The target was a GNAT family N-acetyltransferase from Psychrobacillus.

Target sequence: MKGEMKMQIKMLQTEEDWQAVYPLIQQLRPHLTEDRYFELLKQMPTYQGLVIMDGALKAFIGFEECHNFYNERHIFVHDFVTNENDRSKGYGEMLMEALITHAKEYQFACIALESGIQRYDAHRFYETKMGFNKWCYSFRRKVFS

Starting binder sequence: MDYSESELIEIIKKEKKEFLKINPDDNKLLFAAYLRLALKKEGFSQEDIEKARDIFYERFLKR

Modelled complex:
Amino acid sequence: MKGEMKMQIKMLQTEEDWQAVYPLIQQLRPHLTEDRYFELLKQMPTYQGLVIMDGALKAFIGFEECHNFYNERHIFVHDFVTNENDRSKGYGEMLMEALITHAKEYQFACIALESGIQRYDAHRFYETKMGFNKWCYSFRRKVFS
Amino acid sequence: MDYSESELIEIIKKEKKEFLKINPDDNKLLFAAYLRLALKKEGFSQEDIEKARDIFYERFLKR
């Protein structure tokens, strides 16, 4: 019986919450140091995170409320990672479903994200399981050499 | 397979009852995730799962 251990989904609130998530985020962003992580978070006051725990932290989705002329008020997902030893167990699907429910509850028009061109498994997940459509290409340019 | 709104409401109530036995805190985001996976395991179409999500919001979350 799993009497005292239960699955949880929660919004991150405290510095302690964000500290606990750092090792999982580093799996997605391997050159991000802990000092730089907290430095960047201070510059991202509207960045929010949801986690799913099943005894331990299993997945994280980081997002922001955004506004523009074509998506209007929407959620943009910046980071989405499932712990490497817990992939293909449904945690990512559960956490994205939770985000969709959150978006409906707070009346967001859509959820948008970018995914690296080589992340074929993620693309399939978004399109076939979570109802996303390909929308546009993302272009980047260095400002300084 | 098409499900009526009333059928989906009863399914959601049944799943919520079972969910609360394990998760008495009634975490609504966790239940949404649980419901999705439960319906997938029972063979519901993506369309009906989406419909159930909308019903859950309209009947159980919306104030």

All structures and binding effects here are computed estimates that only experiments could confirm.

The first mutant, p.Ala33Tyr, was predicted to be strongly unfavorable for binding relative to the starting binder, which remained the working design. Ala33, in the binder's second helix, had rested against target Met94. With tyrosine, no reliable binding mode emerged, suggesting that the space could not hold an aromatic ring.

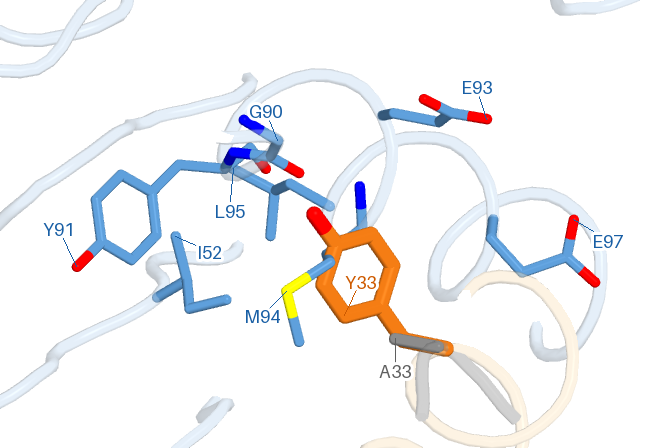
Substitution p.Ala33Tyr overlaid on the earlier pose near target Glu93, Met94 and Glu97, with the old side chain gray, the new one orange and target residues blue. Dashes in these pictures mark polar contacts in a single prediction; a bond that most other predictions lack is treated as absent in the text.

The modelled affinity of the p.Leu61Glu mutant was lower than that of the working design. Leu61, in the binder's C-terminal tail, had grazed target Thr101, whereas glutamate kept no lasting contact. Even this marginal nonpolar contact may have been useful.

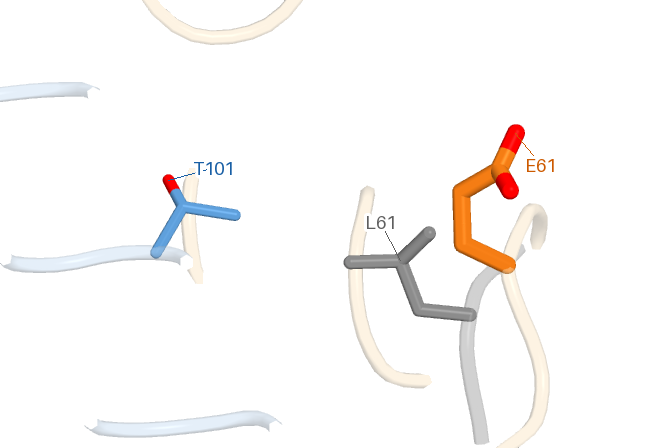
Substitution p.Leu61Glu with target Thr101.

Predicted engagement of the target waned sharply with p.Arg53His. From the binder's third helix, Arg53 had lain against target Glu97, Ile100 and Lys104, forming a salt bridge with Glu97. Histidine, shorter and mostly uncharged, probably could not reproduce these interactions, and the complex became uncertain.

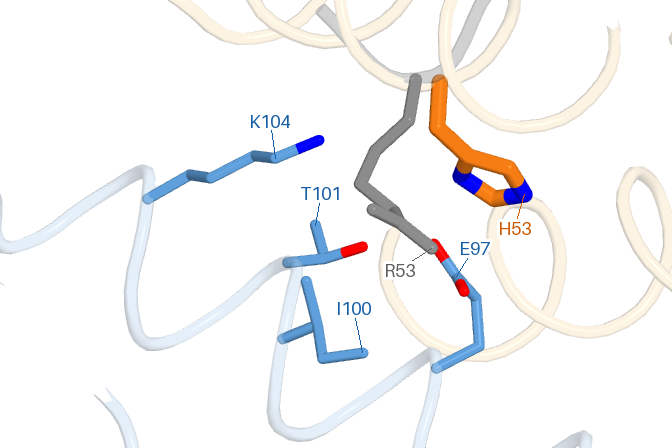
Substitution p.Arg53His with target Glu97, Ile100 and Lys104.

The p.Arg53Tyr mutant was computed to be unfavorable for binding. Tyrosine still touched target Glu97 but lost the salt bridge and the contacts with Ile100 and Lys104. Both replacements thus pointed to a need for arginine's reach and positive charge.

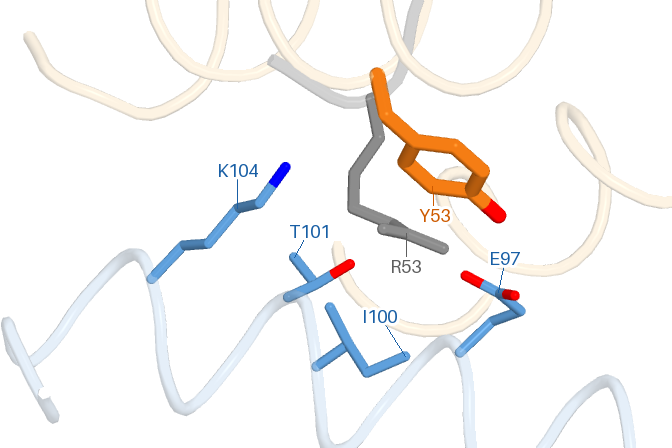
Substitution p.Arg53Tyr with target Glu97, Ile100 and Lys104.

With p.Ala33Val and p.Tyr57Phe together, affinity appeared lower in the model, and no dependable pose was found. Valine added branched bulk where alanine had met target Met94. Phenylalanine lacked the hydroxyl of Tyr57, a third-helix residue that had leaned on target Lys104 and Glu105 and hydrogen-bonded to Gln107. Either change could have been responsible.

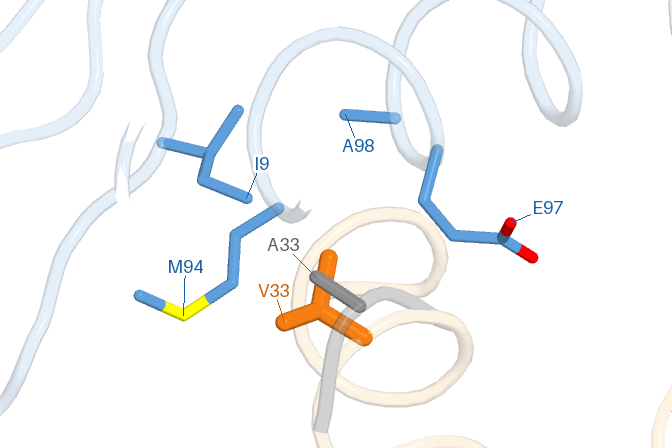
Substitution p.Ala33Val with target Ile9, Met94, Glu97 and Ala98.

Computed engagement by the mutant combining p.Asp25Lys and p.Lys40Phe fell steeply. Asp25, in a binder loop, had formed a salt bridge with target Lys6. Lys40, in the second helix, had formed another with target Glu93, despite lying near the like-charged Lys129. Reversing one charge and removing the other eliminated both pairings, plausibly explaining why the binder could no longer be placed with certainty.

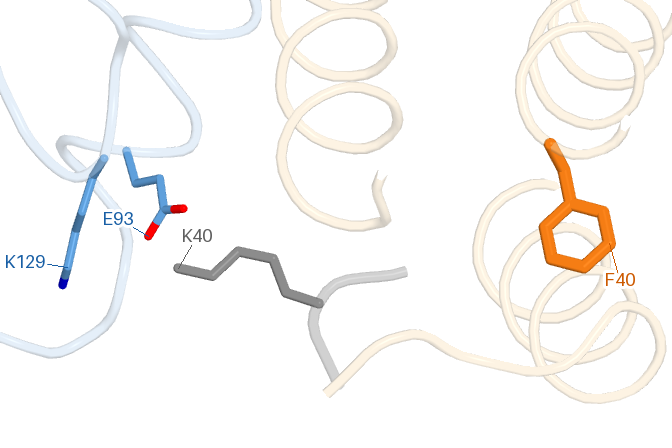
Substitution p.Lys40Phe overlaid on the earlier pose, with target Glu93 and Lys129.

The pair p.Leu29Glu and p.Leu37Gln had a strongly unfavorable predicted effect. In the second helix, Leu29 had nestled among target Ile9, Ala98, Thr101 and His102, while Leu37 had covered Glu93 and Met94. No convincing complex remained. Burying a carboxylate at position 29 would probably be costly, although the two effects were not separated.

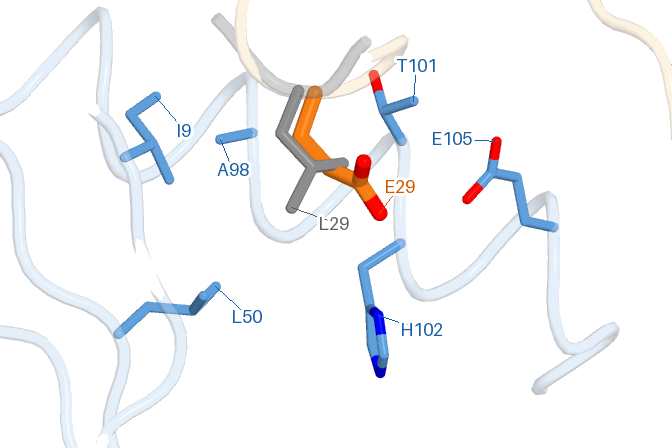
Substitution p.Leu29Glu with target Ile9, Ala98, Thr101 and His102.

The modelled affinity of the p.Tyr34Met mutant was higher, and it became the working design. Both side chains at this second-helix position only brushed target Met94, so the contacts did not explain the gain. Flexible methionine may simply have fitted the interface edge more easily than a rigid ring.

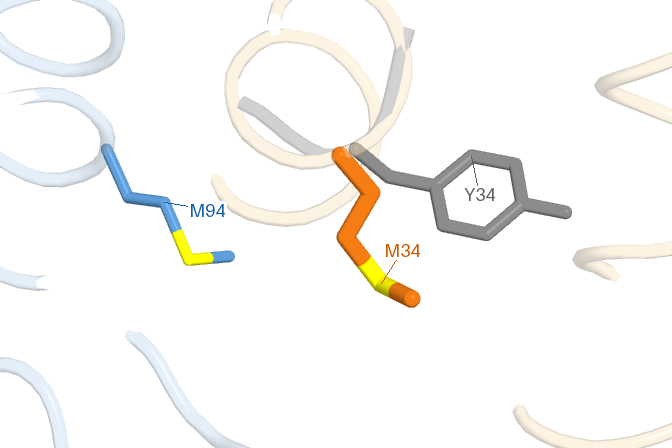
Substitution p.Tyr34Met with target Met94.

With p.Asp25Glu and p.Gln46Asp, predicted engagement dropped greatly, leaving no well-defined pose. The first substitution preserved the charge that had paired with target Lys6 but lengthened the side chain. The second affected the binder's third helix, where Gln46 had hydrogen-bonded to the backbone of target Lys129. Aspartate is shorter and cannot donate such a bond, a possible but unisolated cause.

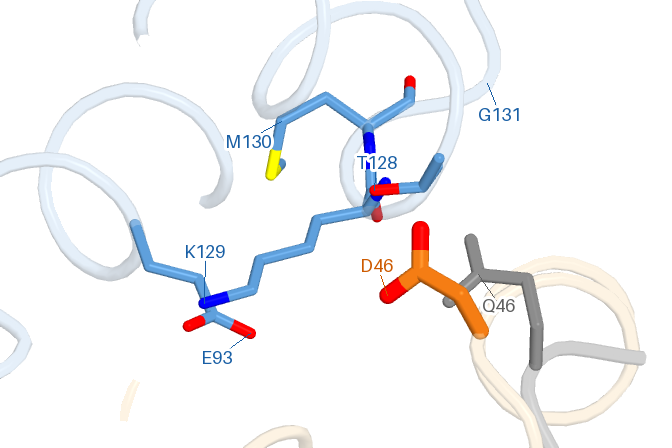
Substitution p.Gln46Asp overlaid on the earlier pose, with target Thr128, Lys129 and Met130.

The p.Phe56Glu mutant was computed to be highly unfavorable for binding and had no trustworthy pose. Phe56, in the third helix, had made only glancing contact with target Thr101, too little to explain the loss. Its ring may instead have supported the binder's own fold.

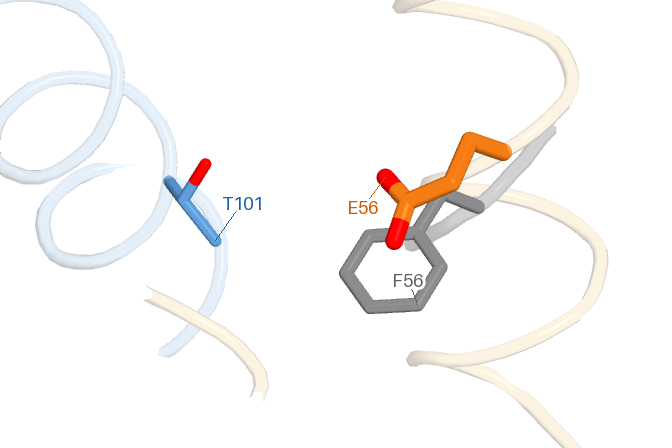
Substitution p.Phe56Glu with target Thr101.

For p.Leu30Phe with p.Ala33Gly, estimated affinity was lower than for the working design. In the second helix, Leu30 had touched target Met7 and Ile9, and phenylalanine reached Gln8 and Met94 as well. Binder Met34 also settled against target Met94, and binder Leu37 against Gly90. Glycine, however, only skimmed target Met94 and Glu97. The added contacts may not have offset the missing methyl group and glycine's tendency to loosen helices.

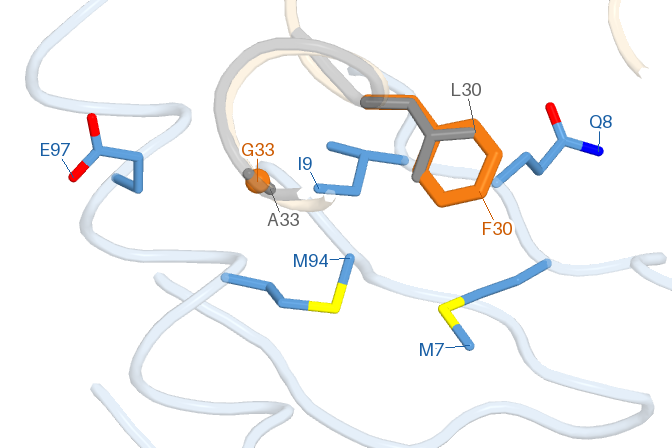
Substitutions p.Leu30Phe and p.Ala33Gly with target Met7, Gln8, Ile9, Met94 and Glu97.

Modelled engagement by the p.Ala32Tyr mutant weakened greatly. Ala32, in the second helix, had sat against target Thr101, and with tyrosine the binder found no clear placement. As at position 33, the helix seemingly approached the target too closely to admit a ring.

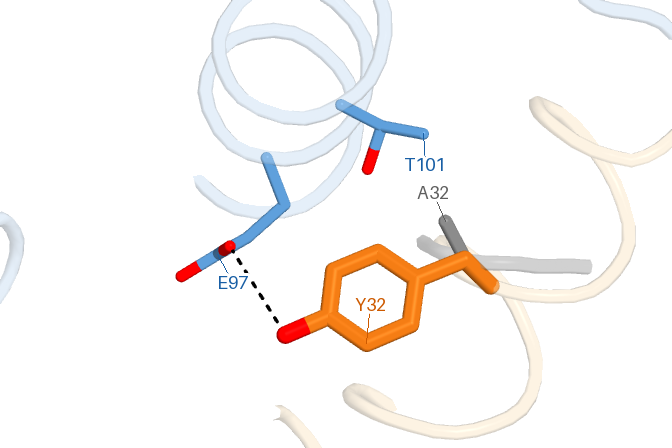
Substitution p.Ala32Tyr with target Glu97 and Thr101.

The combination of p.Leu37Lys and p.Tyr57His was predicted to be favorable for binding and became the working design. Lys37 kept leucine's contact with target Met94, presumably through its hydrocarbon stem, but not that with Glu93. His57 gave up target Glu105 and Gln107, retained Lys104, and moved onto Ile100 and Thr101, hydrogen-bonding to the latter.

Elsewhere, binder Leu29, Met34 and Gln46 gained packing against target Leu50, Met7 and Lys129, respectively. Binder Asp25 lost its salt bridge to target Lys6, while binder Lys28 and Arg53 parted from target Glu105 and Lys104, respectively. The interface appeared to have resettled, and neither substitution could be credited alone.

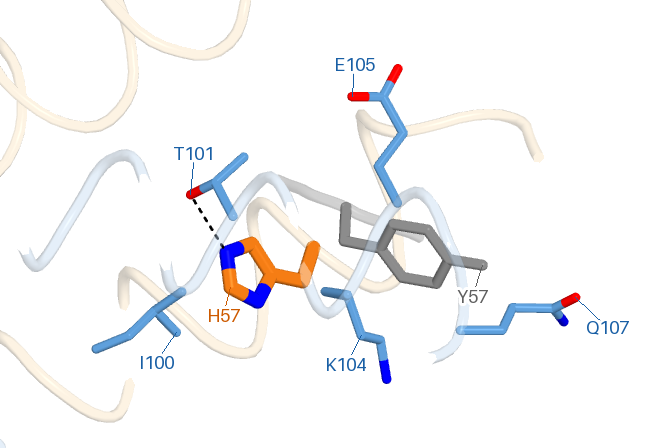
Substitution p.Tyr57His with target Ile100, Thr101, Lys104, Glu105 and Gln107.

The mutant carrying p.His57Phe and p.Arg63Asn had lower computed affinity than this working design. Neither residue at the binder's terminal position 63 held a persistent contact. Phe57 touched only target Lys104, losing Ile100 and the hydrogen bond to Thr101. Binder Arg53 and Asp54 regained target Lys104, but binder Leu29, Met34 and Leu61 lost target Leu50, Met7 and Thr101, respectively. Position 57 was the likelier cause.

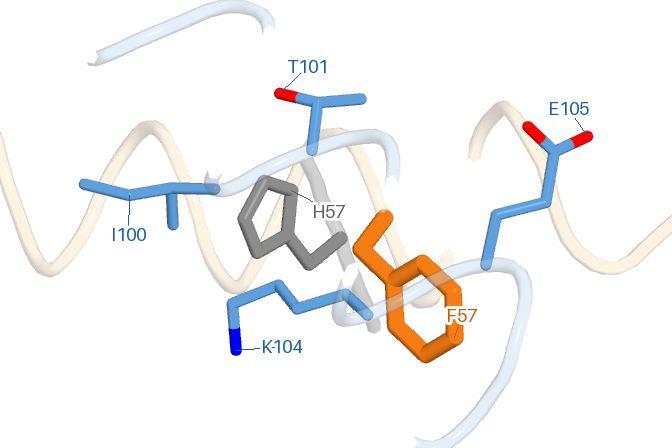
Substitution p.His57Phe with target Ile100, Thr101 and Lys104.

Predicted engagement declined sharply with p.Leu29Asp and p.Lys40His. Asp29 kept target Ala98 and His102 and hydrogen-bonded to the His102 backbone, but it lost Leu50 and Thr101 and brought its negative charge near Glu105. His40 offered target Glu93 a hydrogen bond in place of a salt bridge. The new hydrogen bonds were apparently poor compensation for nonpolar packing and charge pairing.

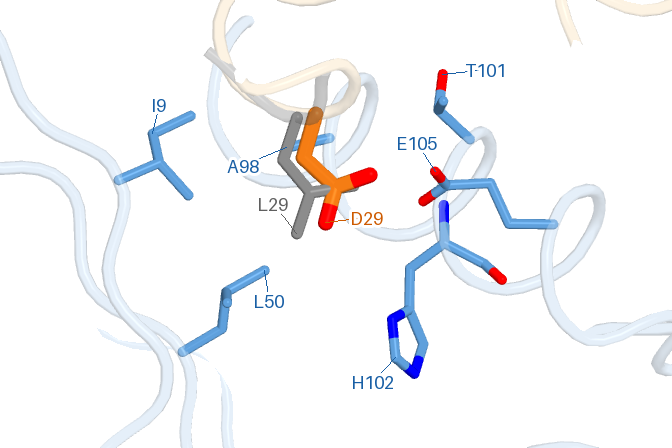
Substitution p.Leu29Asp with target Leu50, Ala98, Thr101, His102 and Glu105.

The pairing of p.Lys28Ala with p.His57Phe was unfavorable for modelled binding. Lys28, in the second helix, had lightly touched target Thr101 and Glu105, and alanine grazed only Glu105. Phe57 lay against target Lys104 and Glu105, again without Ile100 or Thr101. Binder Arg53 and Asp54 returned to target Lys104, and binder Leu61 left Thr101. The recurring pattern suggested that histidine's polar ring helped seat the third helix.

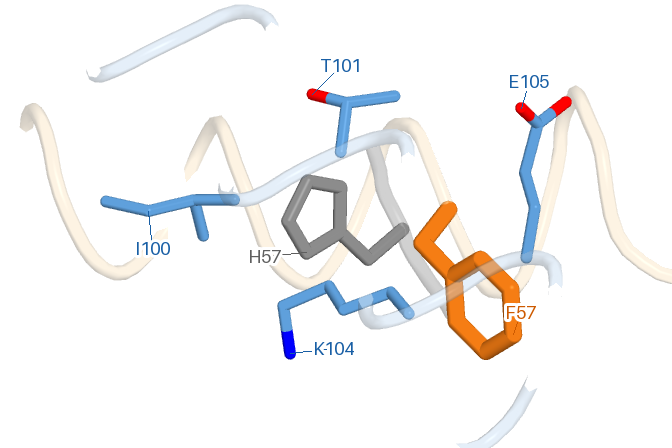
Substitution p.His57Phe with target Ile100, Thr101, Lys104 and Glu105.

The best design overall carried p.Tyr34Met, p.Leu37Lys and p.Tyr57His. It had a confidently modelled interface and was predicted to bind far better than the starting binder.

Final sequence: MDYSESELIEIIKKEKKEFLKINPDDNKLLFAAMLRKALKKEGFSQEDIEKARDIFHERFLKR

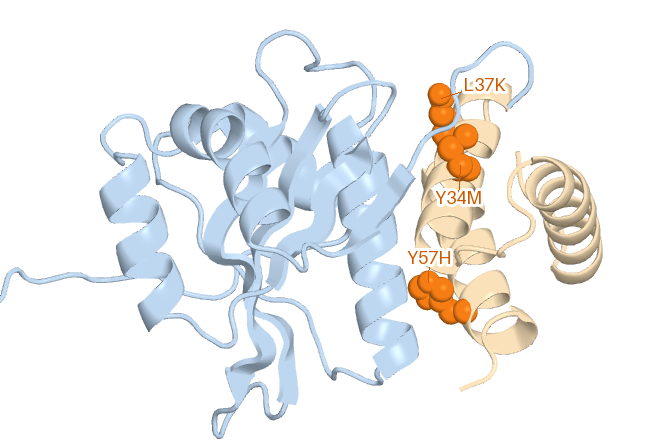
The final complex, with the target pale blue, the binder pale orange and the side chains that differ from the start as orange spheres.

The predictions favored a binder that covered the target helix spanning Glu93 to Lys104 with close nonpolar packing and matched charges. They favored leucine at binder position 29, against target Leu50, Ala98, Thr101 and His102, leucine at 30, against Met7 to Ile9, and small alanines at 32 and 33, facing Thr101 and Met94. Target Glu93 and Glu97 were met by long, positive side chains: Arg53, Lys40 and the untested Arg36. Binder Gln46 and the untested Asn27 supplied hydrogen bonds to the target backbone. Methionine was preferred to tyrosine at binder position 34, and Lys37 with His57 was favored as a pair, the histidine bonding to target Thr101.

The predictions disfavored aromatic rings at binder positions 32, 33 and 53, and glutamate in place of Phe56 or Leu61. Acidic residues at 29, loss of the charge at 40 and phenylalanine at 57 also accompanied weaker predicted binding, although each was tested only alongside another substitution.